Side-chain substitutions in a minibinder against an N-acetyltransferase domain-containing protein

The site on this N-acetyltransferase domain-containing protein mixes charged side chains, exposed loop backbone and small nonpolar patches. A binder has to cover the nonpolar parts while compensating the polar groups for the water they lose. The binder here is a helical minibinder of 74 residues. All structures and outcomes below are computed predictions, and none comes from an experiment.

Target sequence: MLHHTITRLPAEDFHDSVKGLAGLLADVVADGSSLGFLFPFDQDEAAAWWHTRQPAVSDGSLAVWVAHGPGGIVGTVSLALERKPNGRHRAEIVKLMVHRDARGQGLARALLATAEQAAARAGVTLLLLDTVTGSAADHLYLAAGWTRYGIVPGYAVDPAGSPEDCSFHYKQLA

Starting binder sequence: SKVEREIERLIKMIRDIFKEIKGAEEKKKRFREILEMGEKAKSLEELEEVLWQLRKLLLLVEEQREAQQRAAAQ

A model of the two together, with the target as the first chain:
Amino acid sequence: MLHHTITRLPAEDFHDSVKGLAGLLADVVADGSSLGFLFPFDQDEAAAWWHTRQPAVSDGSLAVWVAHGPGGIVGTVSLALERKPNGRHRAEIVKLMVHRDARGQGLARALLATAEQAAARAGVTLLLLDTVTGSAADHLYLAAGWTRYGIVPGYAVDPAGSPEDCSFHYKQLA
Amino acid sequence: SKVEREIERLIKMIRDIFKEIKGAEEKKKRFREILEMGEKAKSLEELEEVLWQLRKLLLLVEEQREAQQRAAAQ
Repeated sequence: MLHHTITRLPAEDFHDSVKGLAGLLADVVADGSSLGFLFPFDQDEAAAWWHTRQPAVSDGSLAVWVAHGPGGIVGTVSLALERKPNGRHRAEIVKLMVHRDARGQGLARALLATAEQAAARAGVTLLLLDTVTGSAADHLYLAAGWTRYGIVPGYAVDPAGSPEDCSFHYKQLA
Repeated sequence: SKVEREIERLIKMIRDIFKEIKGAEEKKKRFREILEMGEKAKSLEELEEVLWQLRKLLLLVEEQREAQQRAAAQ
């Protein structure tokens, strides 16, 4: 049973939700997740980063879903529409994360499915993402019907700077 | 054409959502502006821009519909 409510974060509520989103992001990065950030990385830096997303949220090119638990936001996923003129049929799943205390309950899969369904309704025909090879997320995407089309050795570094291989996935929607 | 058919599909979806929700005057104004762009479009690039603007707007109006549905269920 899913114990969390997943809601689309309204553009007009985004600014007021940044504190909760920043807390989640800072916690997940502190736990070592490779989300594009390096140490040092605290809640203020996480909030600053989320604030830079406001224009895309406001114009609809970035959709953000959140999952609420007893202590606030415990999960999120974003759908980023491609702005390049020759790629506007595709989108990227980004920043899928679940607080350590909310893991193991199917929340990441529910967040992913929610974003996929919204993309399909909007006419997106191709989704892309990448993740750390061998991670729980890597396995999640395969189980959710994504195709892993490549592994790039040393593609990213974790927050401490250690190299990590990344798996690249796609999913055709229509 | 394929792009024109997709434009018509998204227009219908957005119109249907506007029938279901209250308010949204800024989004309705944006919709009218996008429709005007579509009437003036003369190239594939211009049609693709209209399509992209409709996709972005659809995501915003769906969000507003979902928010109003949650409020009504409480």

Substitutions are always in the binder. Each variant is built on and compared with the working design, meaning the best one so far.

The first variant changes Arg55 to Gln and Glu63 to Ala, both in helix 3. Arg55 hydrogen-bonds to the target backbone at Arg88, Ala122 and Gly123, while Glu63 lies against target Arg8 and Pro10, close to Glu12. The pair is predicted to boost binding greatly and becomes the working design. Gln55 keeps the bonds to Arg88 and Ala122, Ala63 still meets Arg8 and Pro10, and binder Glu66 gains a bond to the Arg8 backbone. Relief of repulsion from Glu12 is a plausible cause, though the substitutions are not separated here.

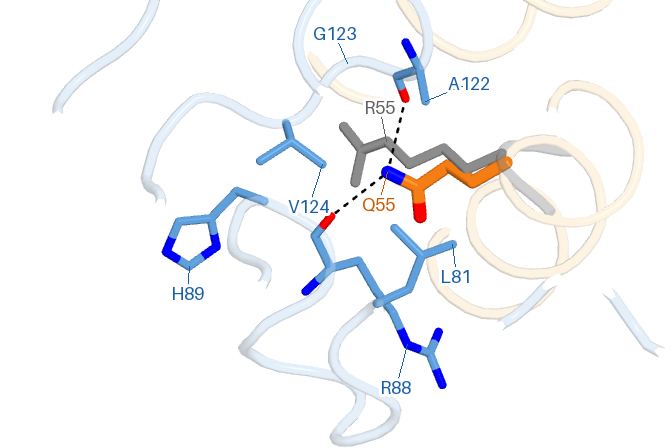
Arg55 to Gln, with the old side chain gray, the new one orange, and target residues including Arg88, Ala122 and Gly123 blue. In every panel, a dashed line is a polar contact in that particular model; a bond that most other predictions lack is treated as absent in the text.

Next come Glu48 to Gly and Glu66 to Gln, far apart along helix 3. The backbone of Glu48 bonds to target Arg88, and Glu66 rests on target Arg8 and bonds to its backbone. The modelled interaction gets weaker. Gly48 preserves its backbone bond, but Gln66 only grazes target Arg8 and Arg121. Either that looser contact or glycine's poor helix propensity could be responsible.

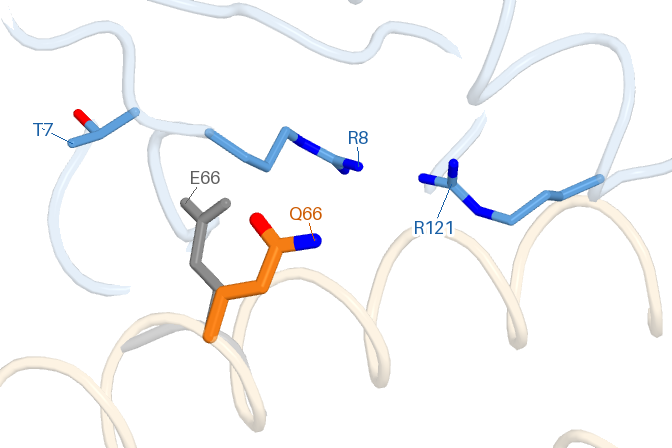
Glu66 to Gln, beside target Thr7, Arg8 and Arg121.

Another variant combines Gln55 to His with Glu66 to Gln. Both original residues bond to target backbone, Gln55 at Arg88 and Ala122 and Glu66 at Arg8. This combination is predicted to destabilize the complex severely, and no reliable binding geometry emerges. A rigid histidine ring may miss backbone groups that glutamine reaches, but its share of the loss is unknown.

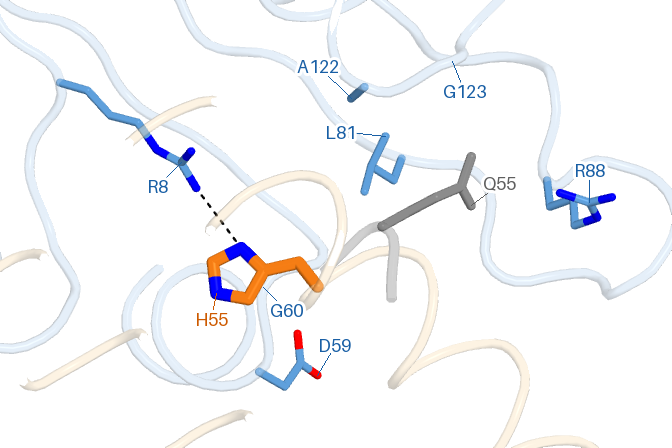
Gln55 to His, near target Leu81, Arg88 and Ala122.

Leu60 to Asn is paired with Glu66 to Leu. Leu60, midway along helix 3, covers target Asp59 and Gly60, and Glu66 holds target Arg8. Binding is predicted to weaken sharply. The binder cannot be placed with confidence, so it is only an inference that a nonpolar contact at 60, a hydrogen bond at 66, or both are missed.

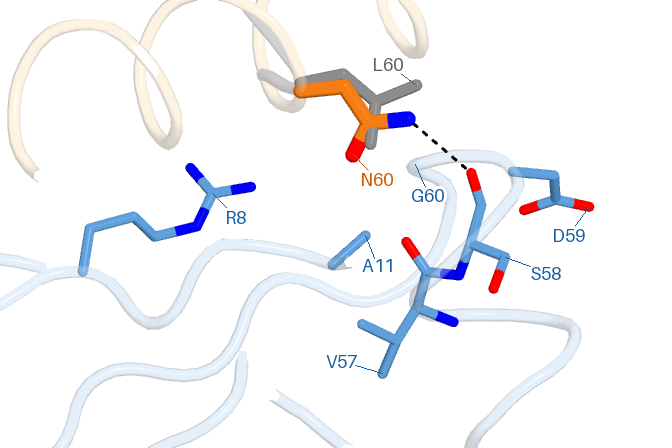
Leu60 to Asn, with target Ser58, Asp59 and Gly60.

Ala63 to Val alters just the residue nestled against target Arg8 and Pro10. It is predicted to diminish binding greatly. Valine keeps both neighbours, but elsewhere binder Met13 leaves target Arg121 and binder Lys27 loses a salt bridge to target Glu12. The branched side chain probably needs more room and shifts the binder.

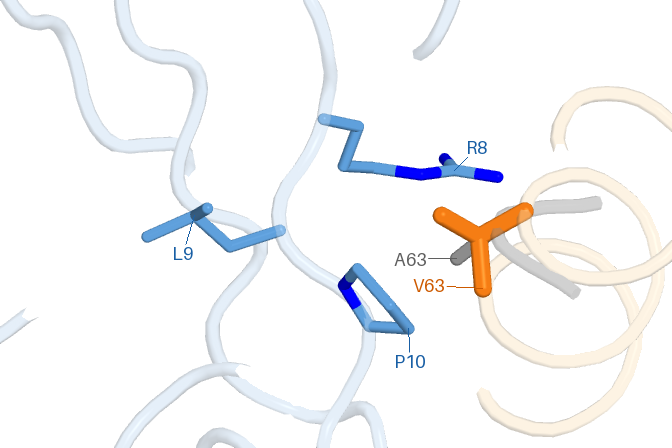
Ala63 to Val, facing target Arg8, Leu9 and Pro10.

Trp52 to Tyr replaces a helix 3 ring that spreads over target Ser61, Leu81, Glu82, Arg83 and Arg88. The modelled interaction is essentially unchanged, and the working design keeps Trp52. Tyrosine contacts only Leu81 and Arg88, which suggests that a smaller aromatic ring covers the part that matters.

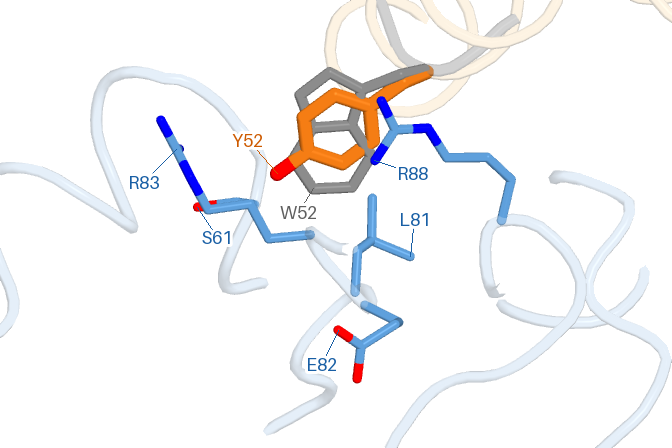
Trp52 to Tyr, among target Leu81, Arg83 and Arg88.

The following variant carries Glu49 to Lys and Ala63 to Leu. Glu49, early in helix 3, forms a salt bridge with target Arg88, and Ala63 sits by target Arg8 and Pro10. Together they are predicted to destabilize the complex greatly, leaving no dependable placement. Lysine would face a like charge and leucine may crowd the spot where valine fared poorly; either could suffice.

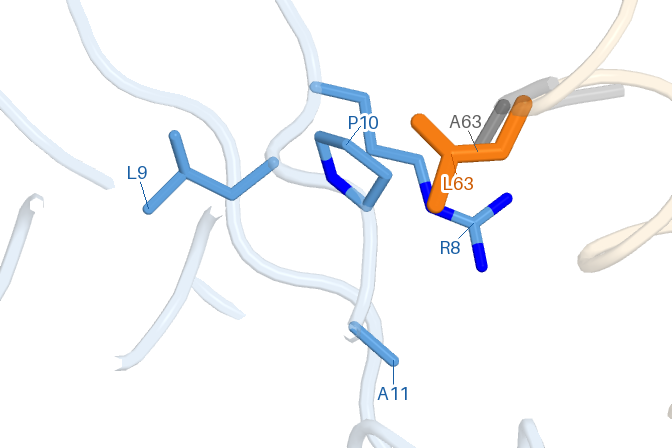
Ala63 to Leu, alongside target Arg8 through Ala11.

Met13 to Leu in helix 1 accompanies Leu59 to Lys in helix 3. Met13 leans on target Arg121, while Leu59 contacts target Leu81 and Ala122 and bonds through its backbone to target Arg8. The modelled interaction becomes far weaker, and the arrangement of the chains is uncertain. Burying a charge on a nonpolar patch is a likely cost, although the change at 13 may contribute.

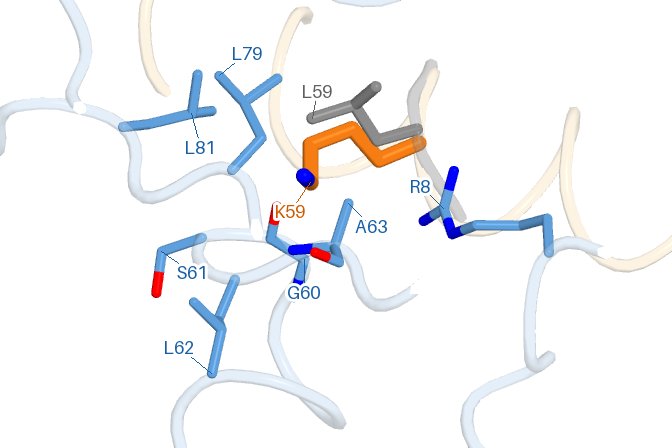
Leu59 to Lys, overlaid on the earlier design's pose near target Arg8, Gly60 and Leu81.

Leu51 to Glu changes a helix 3 residue that only brushes target Arg88. The substitution is predicted to strengthen binding and is carried forward. Glu51 makes no persistent target contact. Elsewhere, binder Arg30 bonds to the backbone of target Asp59, binder Leu60 reaches target Ser58 and binder Glu62 meets target Arg8, while binder Glu66 loses its bond to the Arg8 backbone. Added negative charge may suit this arginine-rich site, but no direct contact of Glu51 explains the gain.

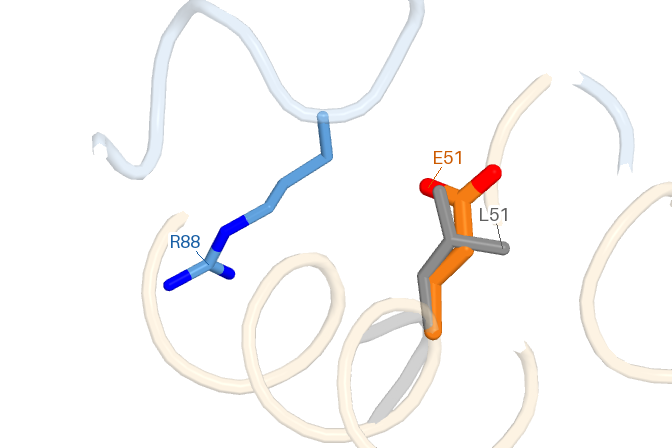
Leu51 to Glu, shown with target Arg88.

Arg30 to His in helix 2 is tried with Leu60 to Ile. Arg30 engages target Asp59 through a backbone hydrogen bond and a salt bridge, and Leu60 spans target Ser58 to Gly60. The variant is predicted to diminish binding sharply. His30 has no lasting contact, Ile60 loses Ser58, and the salt bridges from binder Lys56 to target Asp59 and binder Glu66 to target Arg8 disappear. Both substitutions could loosen the hold around Asp59.

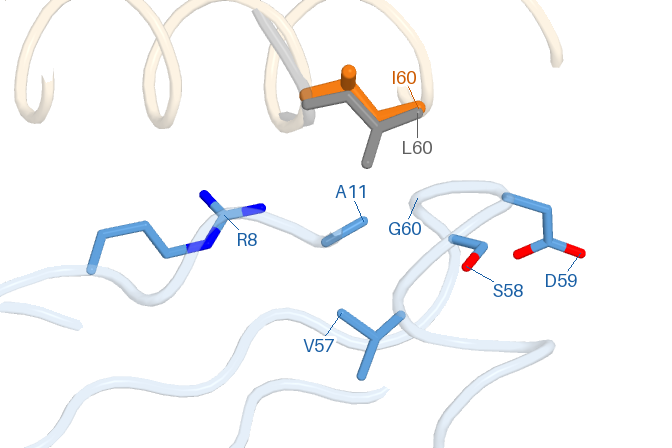
Leu60 to Ile, next to target Ser58, Asp59 and Gly60.

Gln55 to Arg and Leu58 to Phe both face target Ala122 from helix 3, where Gln55 bonds to its backbone and Leu58 rests against it. These substitutions are predicted to stabilize the complex, and both join the working design. Arg55 bonds to the target backbone at Arg88, Ala122 and Gly123 and touches Leu81, while Phe58 covers target Arg121 as well as Ala122. Longer reach and a broader nonpolar face may both help.

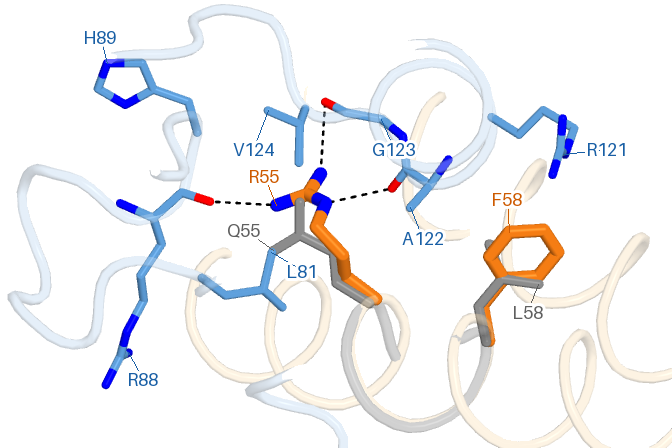
Gln55 to Arg and Leu58 to Phe, with target Arg88, Arg121, Ala122 and Gly123.

Leu60 to Ala comes with Glu66 to Ser. Leu60 lies across target Ser58 to Gly60, and Glu66 pairs with the charge of target Arg8. The modelled interaction gets much weaker. Both new residues merely skim Arg8, and binder Arg30 and Glu62 lose their links to target Asp59 and Arg8, respectively. The shorter side chains appear unable to span the gap, though their separate costs are unknown.

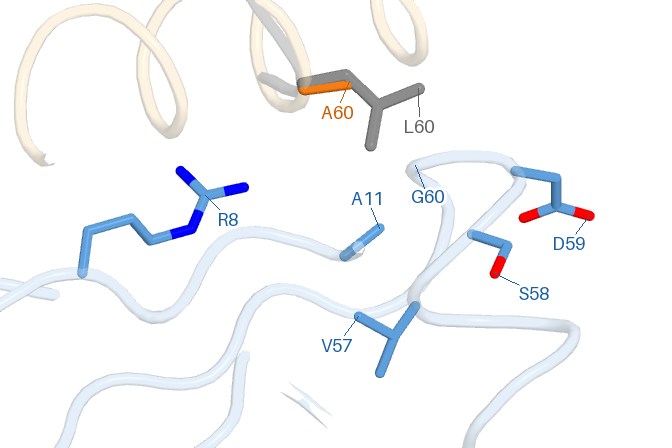
Leu60 to Ala, near target Arg8 and Ser58 through Gly60.

Ala63 to Glu is tested alone, at a position now touching target Arg8. It is predicted to weaken binding greatly. Glu63 presses against target Arg8, Leu9 and Pro10 and approaches Glu12, while binder Glu62 and Glu66 lose their salt bridges to Arg8. Given the valine result, bulk probably matters alongside repulsion, and Ala63 likely accounts for much of the first variant's gain.

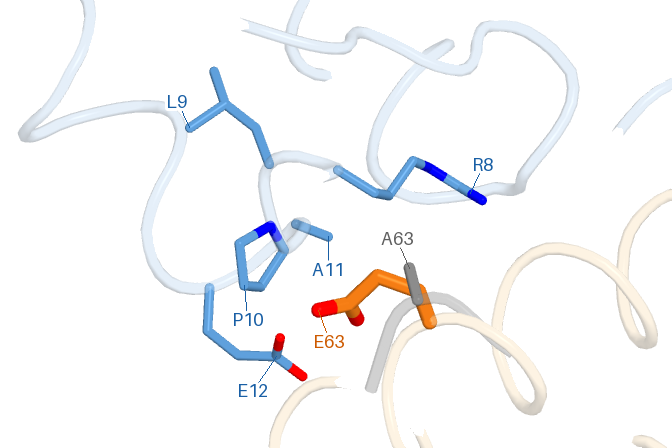
Ala63 to Glu, beside target Arg8, Pro10 and Glu12.

Arg55 to Pro replaces the side chain bonded to the target backbone at Arg88, Ala122 and Gly123. This is predicted to destabilize the complex. Proline makes only glancing contact with target Leu81 and Ala122, and binder Glu49 loses its salt bridge to Arg88. Missing hydrogen bonds and strain in the helix are both plausible causes.

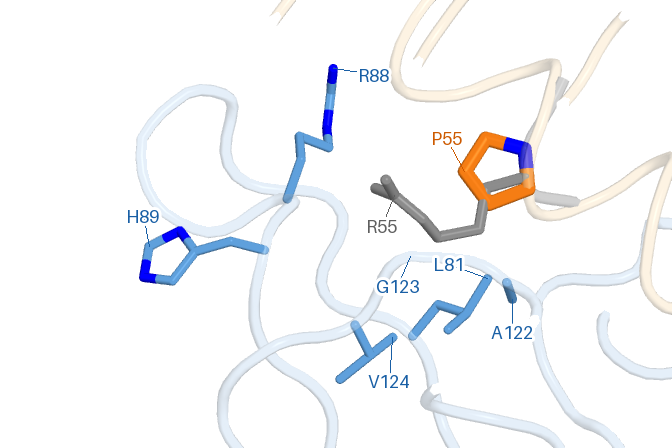
Arg55 to Pro, among target Leu81, Arg88, Ala122 and Gly123.

Lys56 to Tyr is combined with Ala63 to Tyr. From helix 3, Lys56 runs along target Asp59, Gly60 and Ser61 and forms a salt bridge with Asp59, while Ala63 abuts target Arg8. Predicted binding diminishes steeply, with no trustworthy structure for the complex. The lost charge pair and crowding at 63 could each play a part.

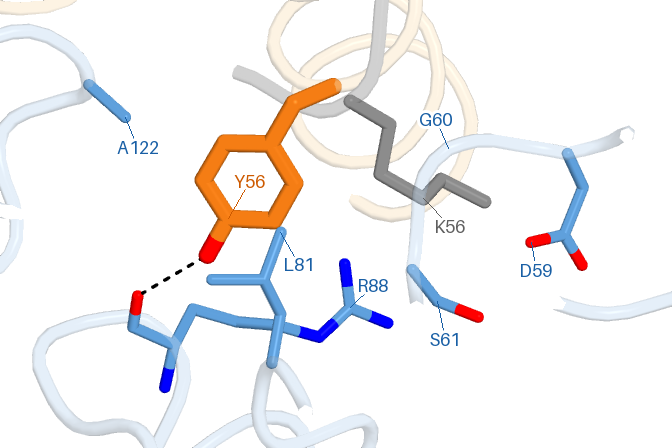
Lys56 to Tyr, with target Asp59, Gly60 and Ser61.

Trp52 to Glu and Leu59 to Asn are made together. Trp52 lies on target Arg83 and Arg88, and Leu59 on target Leu81 and Ala122. The result is a far weaker modelled interaction. Glu52 gains a salt bridge to Arg88 and Asn59 bonds to the backbone of target Gly60, but these polar links apparently cannot replace the lost nonpolar coverage. Binder Arg65 also ends up near the like charge of target Arg121.

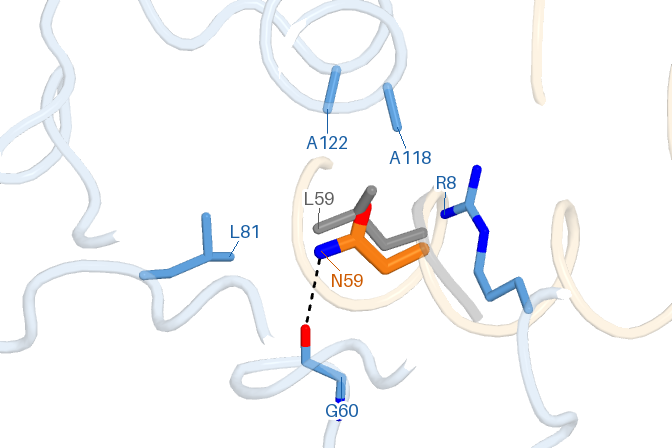
Leu59 to Asn, near target Gly60, Leu81 and Ala122.

The best design overall carries Leu51 to Glu, Leu58 to Phe and Glu63 to Ala, with Arg55 restored. It is predicted to bind far more strongly than the start, and its interface is modelled with confidence.

Final binder sequence: SKVEREIERLIKMIRDIFKEIKGAEEKKKRFREILEMGEKAKSLEELEEVEWQLRKLFLLVEAQREAQQRAAAQ

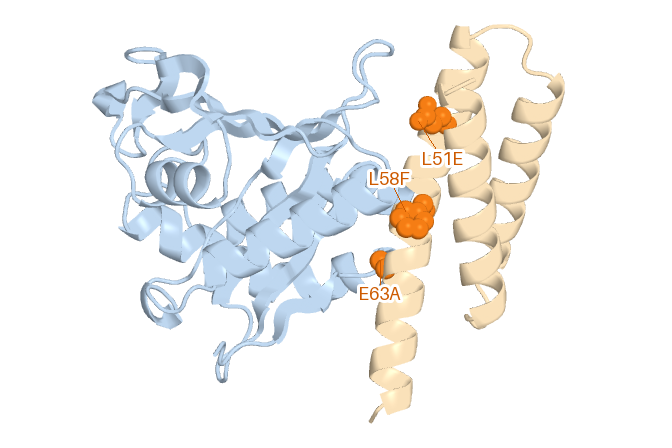
The final complex, with the target pale blue, the binder pale orange and side chains that differ from the start as orange spheres.

The predictions favor an interface carried by helix 3, with a nonpolar centre: Phe58 on target Arg121 and Ala122, Leu59 on target Leu81 and Ala122, and Leu60 on target Ser58 to Gly60. Binder position 52 accepts Trp or Tyr, and position 55 suits a long hydrogen-bond donor, Arg or Gln, that reaches the target backbone. The clearest preference is for small Ala at 63, beside target Arg8.

Around that centre, the predictions favor complementary charges: binder Glu49 with target Arg88, binder Lys56 with target Asp59, and binder Glu62 and Glu66 with target Arg8. Binder Arg30 adds a bond to the Asp59 backbone, and Glu51 helps without a steady contact. They disfavor Val or Glu at 63 and Pro at 55. Polar residues at 59, replacement of Leu60 and removal of the charged partners also look best avoided, although that evidence comes only from paired substitutions.